# Designing a Minibinder Against a VAMP7-like Protein

The target is vesicle-associated membrane protein 7-like, from Euteleostomi.

Target sequence: MAILFAVVARSCTILAKHAWCGGNFLEVTEQILAKIPSENNKLTYSHGSYLFHYICHDRIIYLCITDDDFERSRAFSFLGEVKKRFQTTYGSRAQTALPYAMKSEFPSTLMAQM

Starting binder sequence: NHPSASERARIKIKIKILEKKESKVKKILKRYQRKKAAAEAAGKSKSEIELLSEIVQEIKDILMKINIDLIFARKAL

Here is the predicted structure of the unmutated complex.
Amino acid sequence: MAILFAVVARSCTILAKHAWCGGNFLEVTEQILAKIPSENNKLTYSHGSYLFHYICHDRIIYLCITDDDFERSRAFSFLGEVKKRFQTTYGSRAQTALPYAMKSEFPSTLMAQM
Amino acid sequence: NHPSASERARIKIKIKILEKKESKVKKILKRYQRKKAAAEAAGKSKSEIELLSEIVQEIKDILMKINIDLIFARKAL
Repeated sequence: MAILFAVVARSCTILAKHAWCGGNFLEVTEQILAKIPSENNKLTYSHGSYLFHYICHDRIIYLCITDDDFERSRAFSFLGEVKKRFQTTYGSRAQTALPYAMKSEFPSTLMAQM
Repeated sequence: NHPSASERARIKIKIKILEKKESKVKKILKRYQRKKAAAEAAGKSKSEIELLSEIVQEIKDILMKINIDLIFARKAL
């Protein structure tokens, strides 16, 4: 019952990522990112024992992968907090052609806000 | 880790079903996008346009789920 993986991306460009477990989620996440429409939206998708949740807002995608028993409302709260922190830190720079290889993983303290 | 010939045949059938479903859902999406555009051009009420927008978004969500289904099916091949 945990968040396993998270990314922040602009289109197909990953701006930040973090893995809380040893699963290999990056490749499938990149494939999913390529299919996400640019419009503002939220979606939850279930596959196997995992849930994939994302928020797309202003062409920035905030996505996480969780266990299948992790509550959807908690996952979206986490993504909302990631979005808030990201917007505070980067603002409009995330929207432009900044080729940022986001330095490090999400702060582990984001998990404590669940 | 490598699927058998019979497993691959089953996966290929699933992919074909999903591709047909994708095509059908895309046609439904275009129909509702046109309905929404026509309502906007005719100056229909805000609530009517919002309902059509909600329907369009629901269809887009279905299409996205089909696209993810295809990603996983093709990976299993």

Structures and outcomes alike are computed here: a prediction model, not a laboratory assay, stands behind every comparison below.

## Design 1: N67K

The starting binder is the first current lead. The substitution falls in the binder's helix 2, where Asn67 packs against the target's Lys35. Lysine replaces a short, neutral amide with a longer, positively charged side chain.

Introducing N67K into the binder is predicted to increase its affinity for the target. Lys67 still packs against the target's Lys35, so the listed contact is the same as before. Two positive charges side by side would not normally be expected to help, and the contacts do not explain the gain. N67K is carried forward into the new current lead.

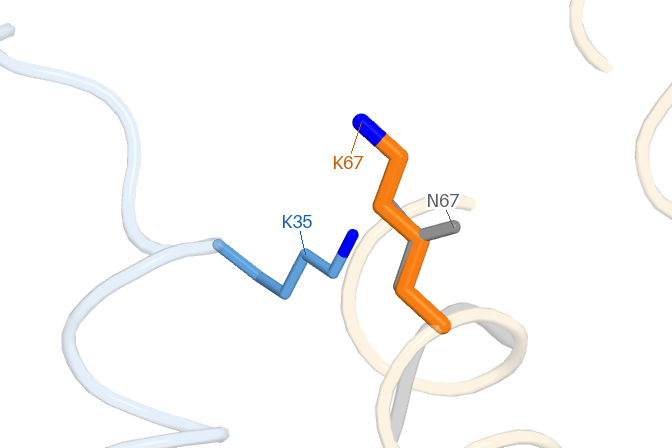
Close-up of N67K with the target's Lys35; the old side chain is gray, the new one orange and the target's residue blue. These views use one predicted model apiece and draw its polar contacts as dashes; the text follows the consensus of the predictions, so the two can differ.

## Design 2: I71E

Ile71 lies further along helix 2 of the binder, packing against the target's Gln31 and Ile32. The substitution exchanges a greasy, branched side chain for a negatively charged one.

Introduced into the current lead, I71E is predicted to produce a large loss in binding to the target. The model no longer settles on a reliable placement of the binder, so no new contacts can be read. A likely reason is that a charged group is a poor partner for the hydrophobic Ile32. The lead keeps Ile71.

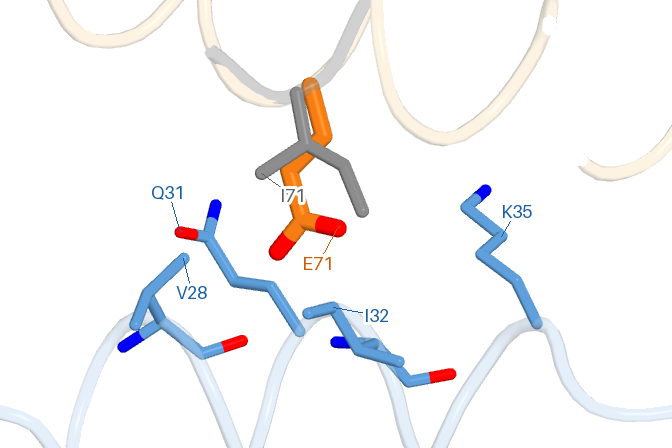
Close-up of I71E, laid onto the earlier design's pose, with the target's Val28, Gln31, Ile32 and Lys35.

## Design 3: K75R

Near the end of helix 2, the binder's Lys75 forms a salt bridge with the target's Glu27. Arginine keeps the positive charge but carries it on a larger group with more capacity for hydrogen bonding.

With K75R, this binder is expected to bind the target more tightly. Arg75 retains the salt bridge with Glu27, and it also packs against the target's Val28 and hydrogen-bonds to Gln31. The gain plausibly comes from these added interactions, made without giving up the charge pairing. K75R joins N67K in the current lead.

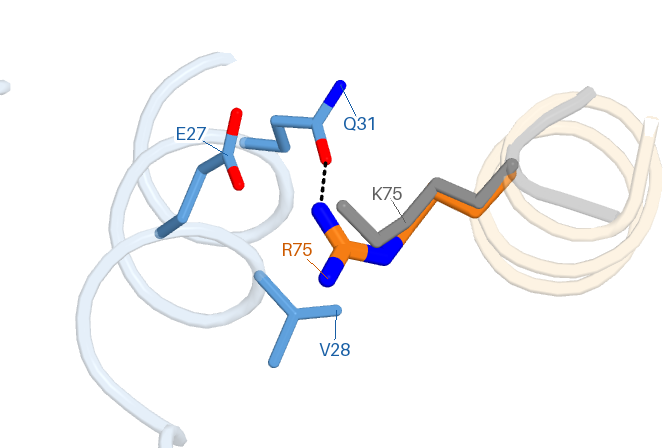
Close-up of K75R with the target's Glu27, Val28 and Gln31.

## Design 4: K60Q/M64T/I68F

Three substitutions arrive together, all in helix 2 of the binder. Lys60 forms a salt bridge with the target's Glu39. Met64 packs against Lys35, Ile36 and Leu43 of the target, and Ile68 against its Ile32 and Tyr45. The new side chains are a neutral amide, a small hydroxyl-bearing residue and an aromatic ring.

The binder bearing K60Q/M64T/I68F is modelled to outperform the current lead. Gln60 gives up the salt bridge and packs against the target's Pro37. Thr64 touches Pro37 and Leu43. Phe68 reaches Ile32, Lys35, Ile36, Tyr45 and Tyr54, while the binder's unchanged Phe72 gains contact with Ile32. The broader hydrophobic contact around Phe68 may outweigh the lost charge pair, but no variant separates the three substitutions, so none can be credited alone. All three are carried forward.

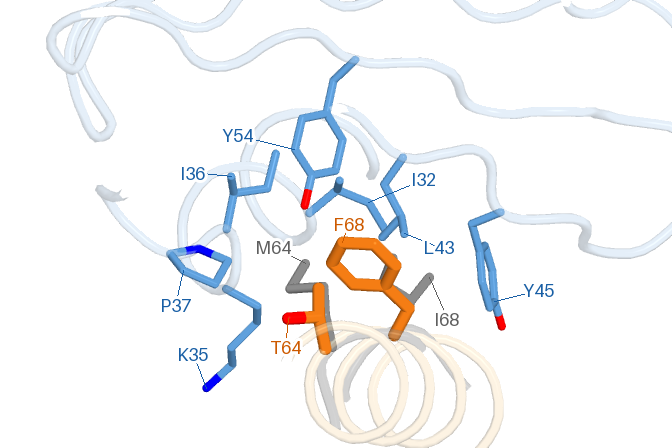
Close-up of I68F and M64T with the target's Ile32, Lys35, Ile36, Pro37, Leu43, Tyr45 and Tyr54.

## Design 5: Q57M

Gln57, in the earlier part of helix 2, packs against the target's Asn41. Methionine is similar in length but trades the polar amide for a hydrophobic thioether.

In helix 2, Q57M in the binder is predicted to leave binding to the target essentially as is. Met57 packs against Asn41 just as Gln57 does. The amide, it seems, is not essential to this contact. The current lead retains Gln57.

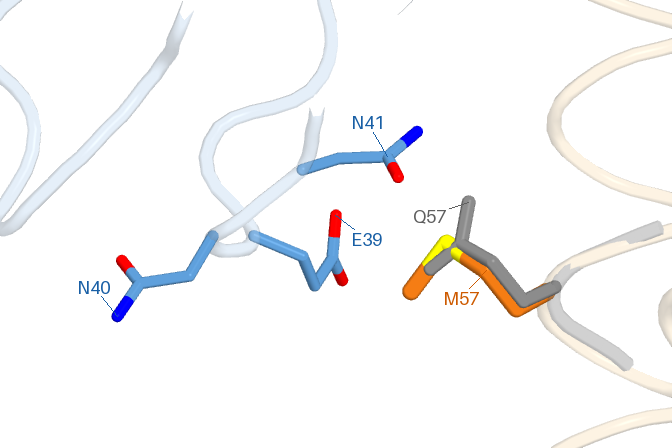
Close-up of Q57M with the target's Glu39, Asn40 and Asn41.

## Design 6: Q57N

The same binder position now receives asparagine. Gln57 again starts from its packing against the target's Asn41, and the substitution keeps the amide while shortening the side chain.

Computed for Q57N: nearly unaltered binding to the target. Asn57 makes no lasting contact with the target, which fits its shorter reach. That the prediction hardly moves when the contact disappears suggests that Gln57 contributes little through it. Gln57 stays in the lead.

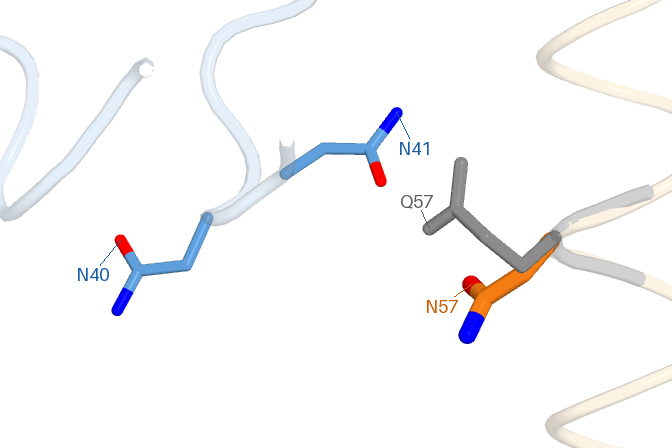
Close-up of Q57N with the target's Asn40 and Asn41.

## Design 7: I71F

Attention returns to Ile71 of the binder, which in the current lead packs against the target's Gln31, Ile32 and Lys35. Phenylalanine remains hydrophobic but is bulkier and aromatic.

Introducing I71F into the binder is predicted to decrease its affinity for the target. Phe71 still packs against Gln31 and Ile32 but loses Lys35. Nearby, the binder's Arg75 loses its packing against Val28 and its hydrogen bond to Gln31. The larger ring may disturb its surroundings, so hydrophobic character alone is not enough here. The lead keeps Ile71.

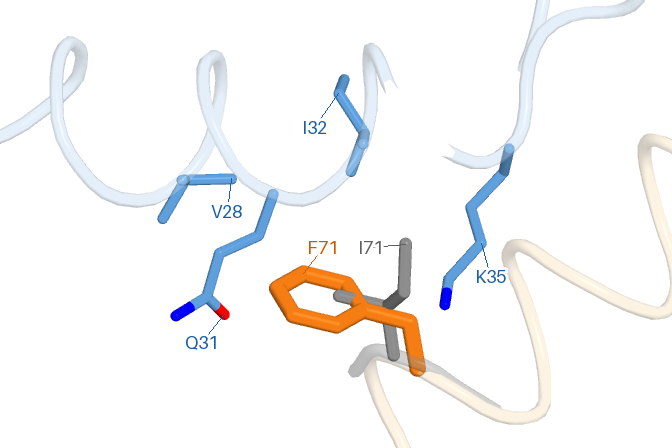
Close-up of I71F with the target's Val28, Gln31, Ile32 and Lys35.

## Design 8: Q57Y

Here the binder's Gln57, with its packing against the target's Asn41, gives way to tyrosine. This adds an aromatic ring and a hydroxyl group.

Introduced into the current lead, Q57Y is predicted to produce little or no net change in binding to the target. Tyr57 packs against Glu39 and Asn41, and its side chain hydrogen-bonds to the backbone of the target's Asn40. These extra interactions bring no clear predicted benefit, and the contacts do not show why. It is a useful reminder that more contacts need not mean a better design. Gln57 remains.

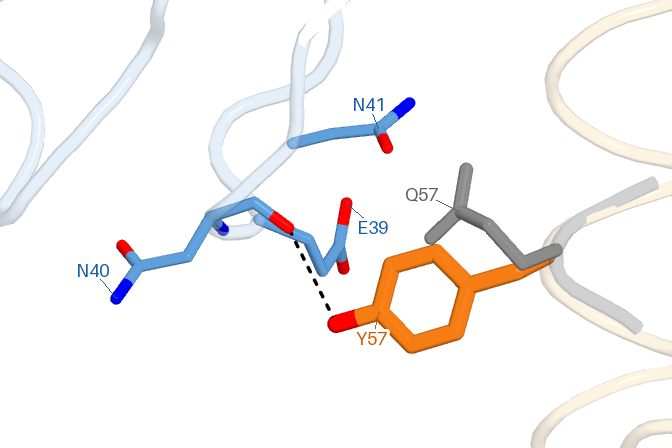
Close-up of Q57Y with the target's Glu39, Asn40 and Asn41.

## Design 9: I71N

Ile71 of the binder, packed against the target's Gln31, Ile32 and Lys35, is now replaced by asparagine, which is polar but uncharged.

With I71N, this binder is expected to bind the target much more loosely. Once again the model finds no dependable placement, leaving no new contacts to interpret. Polarity without charge appears to be enough to spoil this position, probably because an amide is a poor substitute for a hydrophobic side chain beside Ile32. The lead is unchanged.

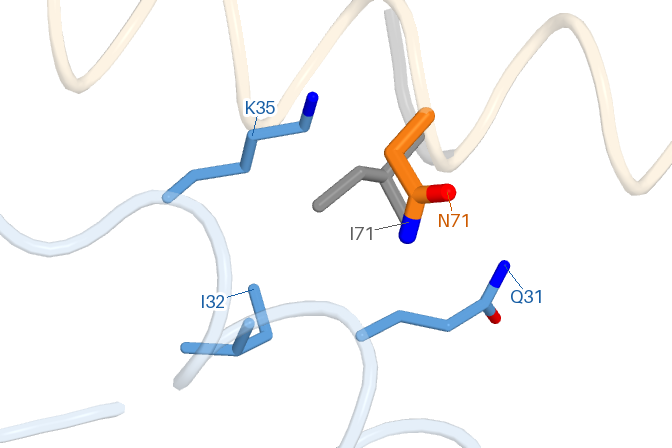
Close-up of I71N, laid onto the earlier design's pose, with the target's Gln31, Ile32 and Lys35.

## Design 10: S23R/E54D/Q57M

This design combines substitutions in both binder helices. Ser23, in helix 1, and Glu54, in helix 2, have no lasting contact with the target, whereas Gln57 packs against its Asn41. S23R adds a positive charge, E54D shortens an acidic side chain, and Q57M removes an amide.

The binder bearing S23R/E54D/Q57M is modelled to perform much like the current lead. Arg23 and Asp54 remain without steady target contacts, and Met57 keeps the packing against Asn41. With the interface so little altered, a similar result is unsurprising. None of the three is carried forward.

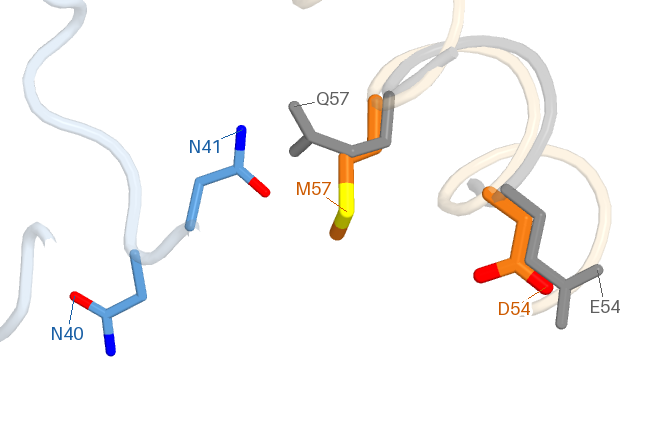
Close-up of Q57M and E54D with the target's Asn40 and Asn41.

## Design 11: E7Q

Glu7 sits in helix 1 of the binder and has no steady contact with the target. Glutamine is close to it in size but lacks the negative charge.

In helix 1, E7Q in the binder is predicted to leave binding to the target about as it was. Gln7 makes no lasting contact either. Losing a charge probably matters little at a position this far from the interface. Glu7 stays.

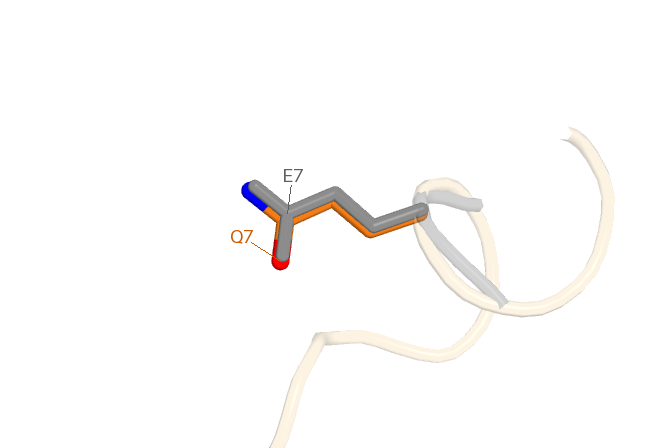
Close-up of E7Q, with no target residue close enough to be drawn.

## Design 12: P3L/K30A/Q57M

Pro3 lies in the loop at the start of the binder and Lys30 in helix 1; neither has a steady target contact. Gln57, in helix 2, packs against the target's Asn41. The substitutions bring in leucine, alanine and methionine, respectively.

Computed for P3L/K30A/Q57M: almost unaltered binding to the target. Leu3 and Ala30 still make no steady contact, and Met57 preserves the packing against Asn41. The likely reason is simply that the interface is left much as it was. The current lead stands.

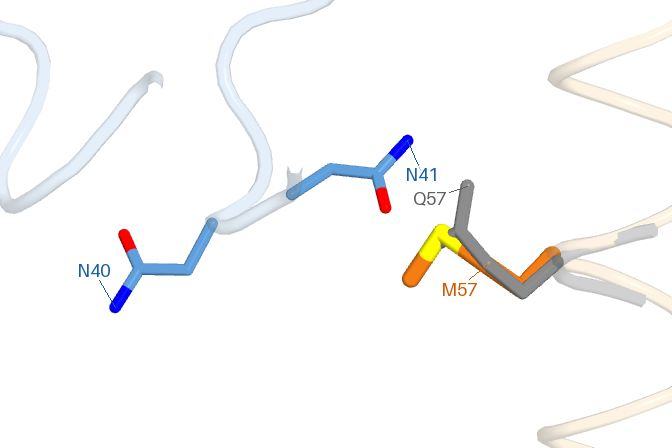
Close-up of Q57M with the target's Asn40 and Asn41.

## Design 13: I62E

Ile62 is in helix 2 of the binder, the helix that carries the interface, yet it has no steady contact with the target. The substitution puts a negative charge in place of a hydrophobic side chain, the same chemical exchange as I71E.

Introducing I62E into the binder is predicted to leave its affinity for the target roughly unchanged. Glu62 also lacks a steady target contact. The comparison with position 71 is instructive: the same exchange can have very different predicted effects depending on whether the side chain meets the target. Ile62 is retained.

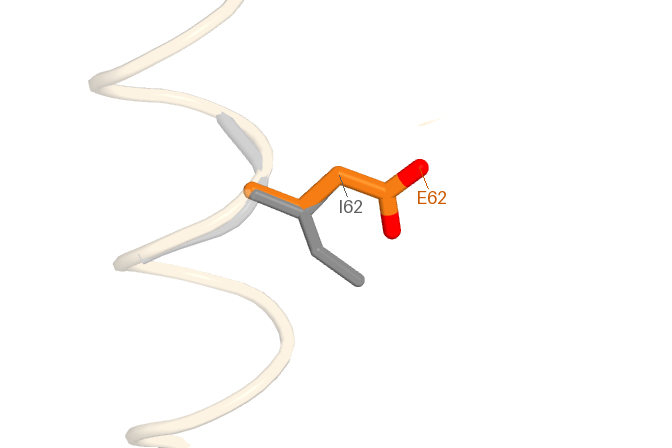
Close-up of I62E, with no target residue close enough to be drawn.

## Design 14: D69W

Asp69, in the middle of the helix 2 interface, engages the target's Tyr45 in several ways. Its backbone and its side chain both hydrogen-bond to Tyr45, and it packs against the same residue. Tryptophan brings a large aromatic ring and no negative charge.

Introduced into the current lead, D69W is predicted to produce a large loss in binding to the target. The model gives no trustworthy placement, so the fate of each contact is unknown. A plausible reason is that tryptophan is far bulkier and cannot replace the acidic group. Asp69 stays in the lead.

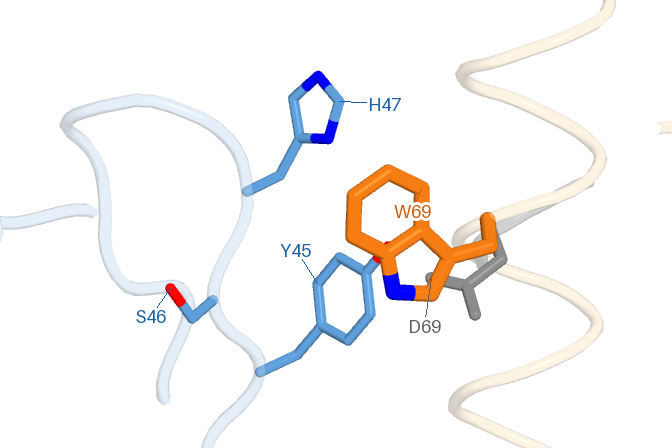
Close-up of D69W, laid onto the earlier design's pose, with the target's Tyr45, Ser46 and His47.

## Design 15: I17N/K26A/E40V

All three substitutions are in helix 1 of the binder. Ile17, Lys26 and Glu40 have no steady target contacts. Their replacements change a hydrophobic residue to a polar one, remove a positive charge, and exchange a negative charge for a hydrophobic side chain.

With I17N/K26A/E40V, this binder is expected to bind the target much as the current lead does. Asn17, Ala26 and Val40 make no steady contacts either, which probably accounts for the similar result. The lead does not change.

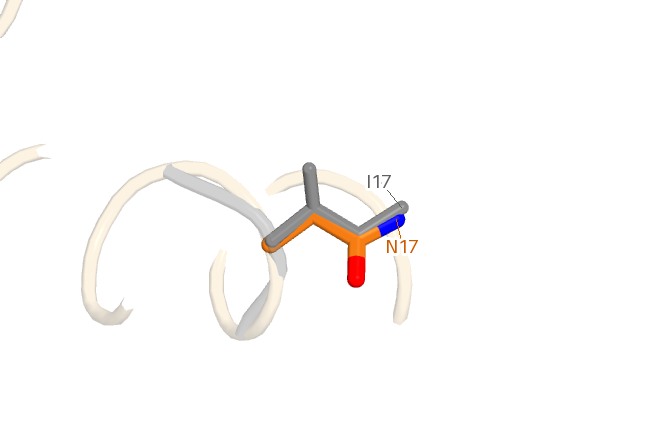
Close-up of I17N, with no target residue close enough to be drawn.

## Design 16: S47G

Ser47 belongs to helix 2 of the binder but has no steady target contact. Glycine removes its side chain and, in general, makes a helix more flexible.

The binder bearing S47G is modelled to perform about as well as the current lead. Gly47 gains no steady contact, and any added flexibility appears to be tolerated. Ser47 is kept.

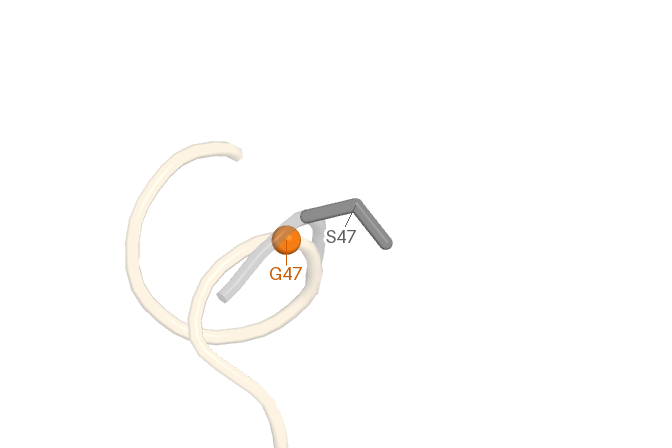
Close-up of S47G, with no target residue close enough to be drawn.

## The Best Design

The best design carries K60Q, M64T, N67K, I68F and K75R, and is predicted to be far better than the starting binder.

Final binder sequence: NHPSASERARIKIKIKILEKKESKVKKILKRYQRKKAAAEAAGKSKSEIELLSEIVQEIQDILTKIKFDLIFARRAL

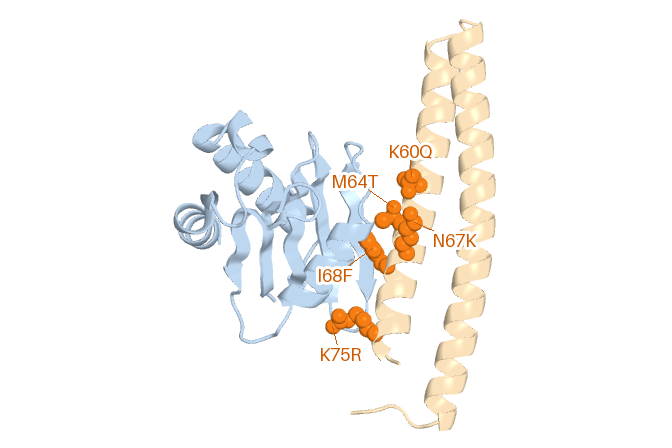
The whole final complex, with the target pale blue, the binder pale orange and the side chains that differ from the start shown as orange spheres.

## What This Target Wants from a Binder

The predictions favor one helix, the binder's helix 2, carrying the interface with a hydrophobic core and polar or charged contacts around it.

Position 71 gives the clearest lesson. It favors isoleucine beside the target's Gln31, Ile32 and Lys35; phenylalanine is predicted to be worse, and asparagine and glutamate far worse. Avoid polar or charged side chains here, and be wary of added bulk.

At position 75, a positive charge suits the target's Glu27, with arginine favored over lysine. At position 69, aspartate suits Tyr45, and tryptophan is to be avoided; smaller changes remain untested. Lysine is favored over asparagine at position 67, though the contacts do not reveal why.

Phe68, Thr64 and Gln60 are favored as a set, with their separate contributions unresolved. Phe68 and the untested Phe72 supply broad hydrophobic contact, including with the target's Ile32 and Tyr45. Asp61 and Lys65, also untested, contact Leu43, and Asp61 hydrogen-bonds to Asn41.

Position 57 tolerates glutamine, methionine, asparagine and tyrosine with little predicted change. Substitutions tried away from the interface also matter little, so the predictions favor spending design effort where side chains meet the target.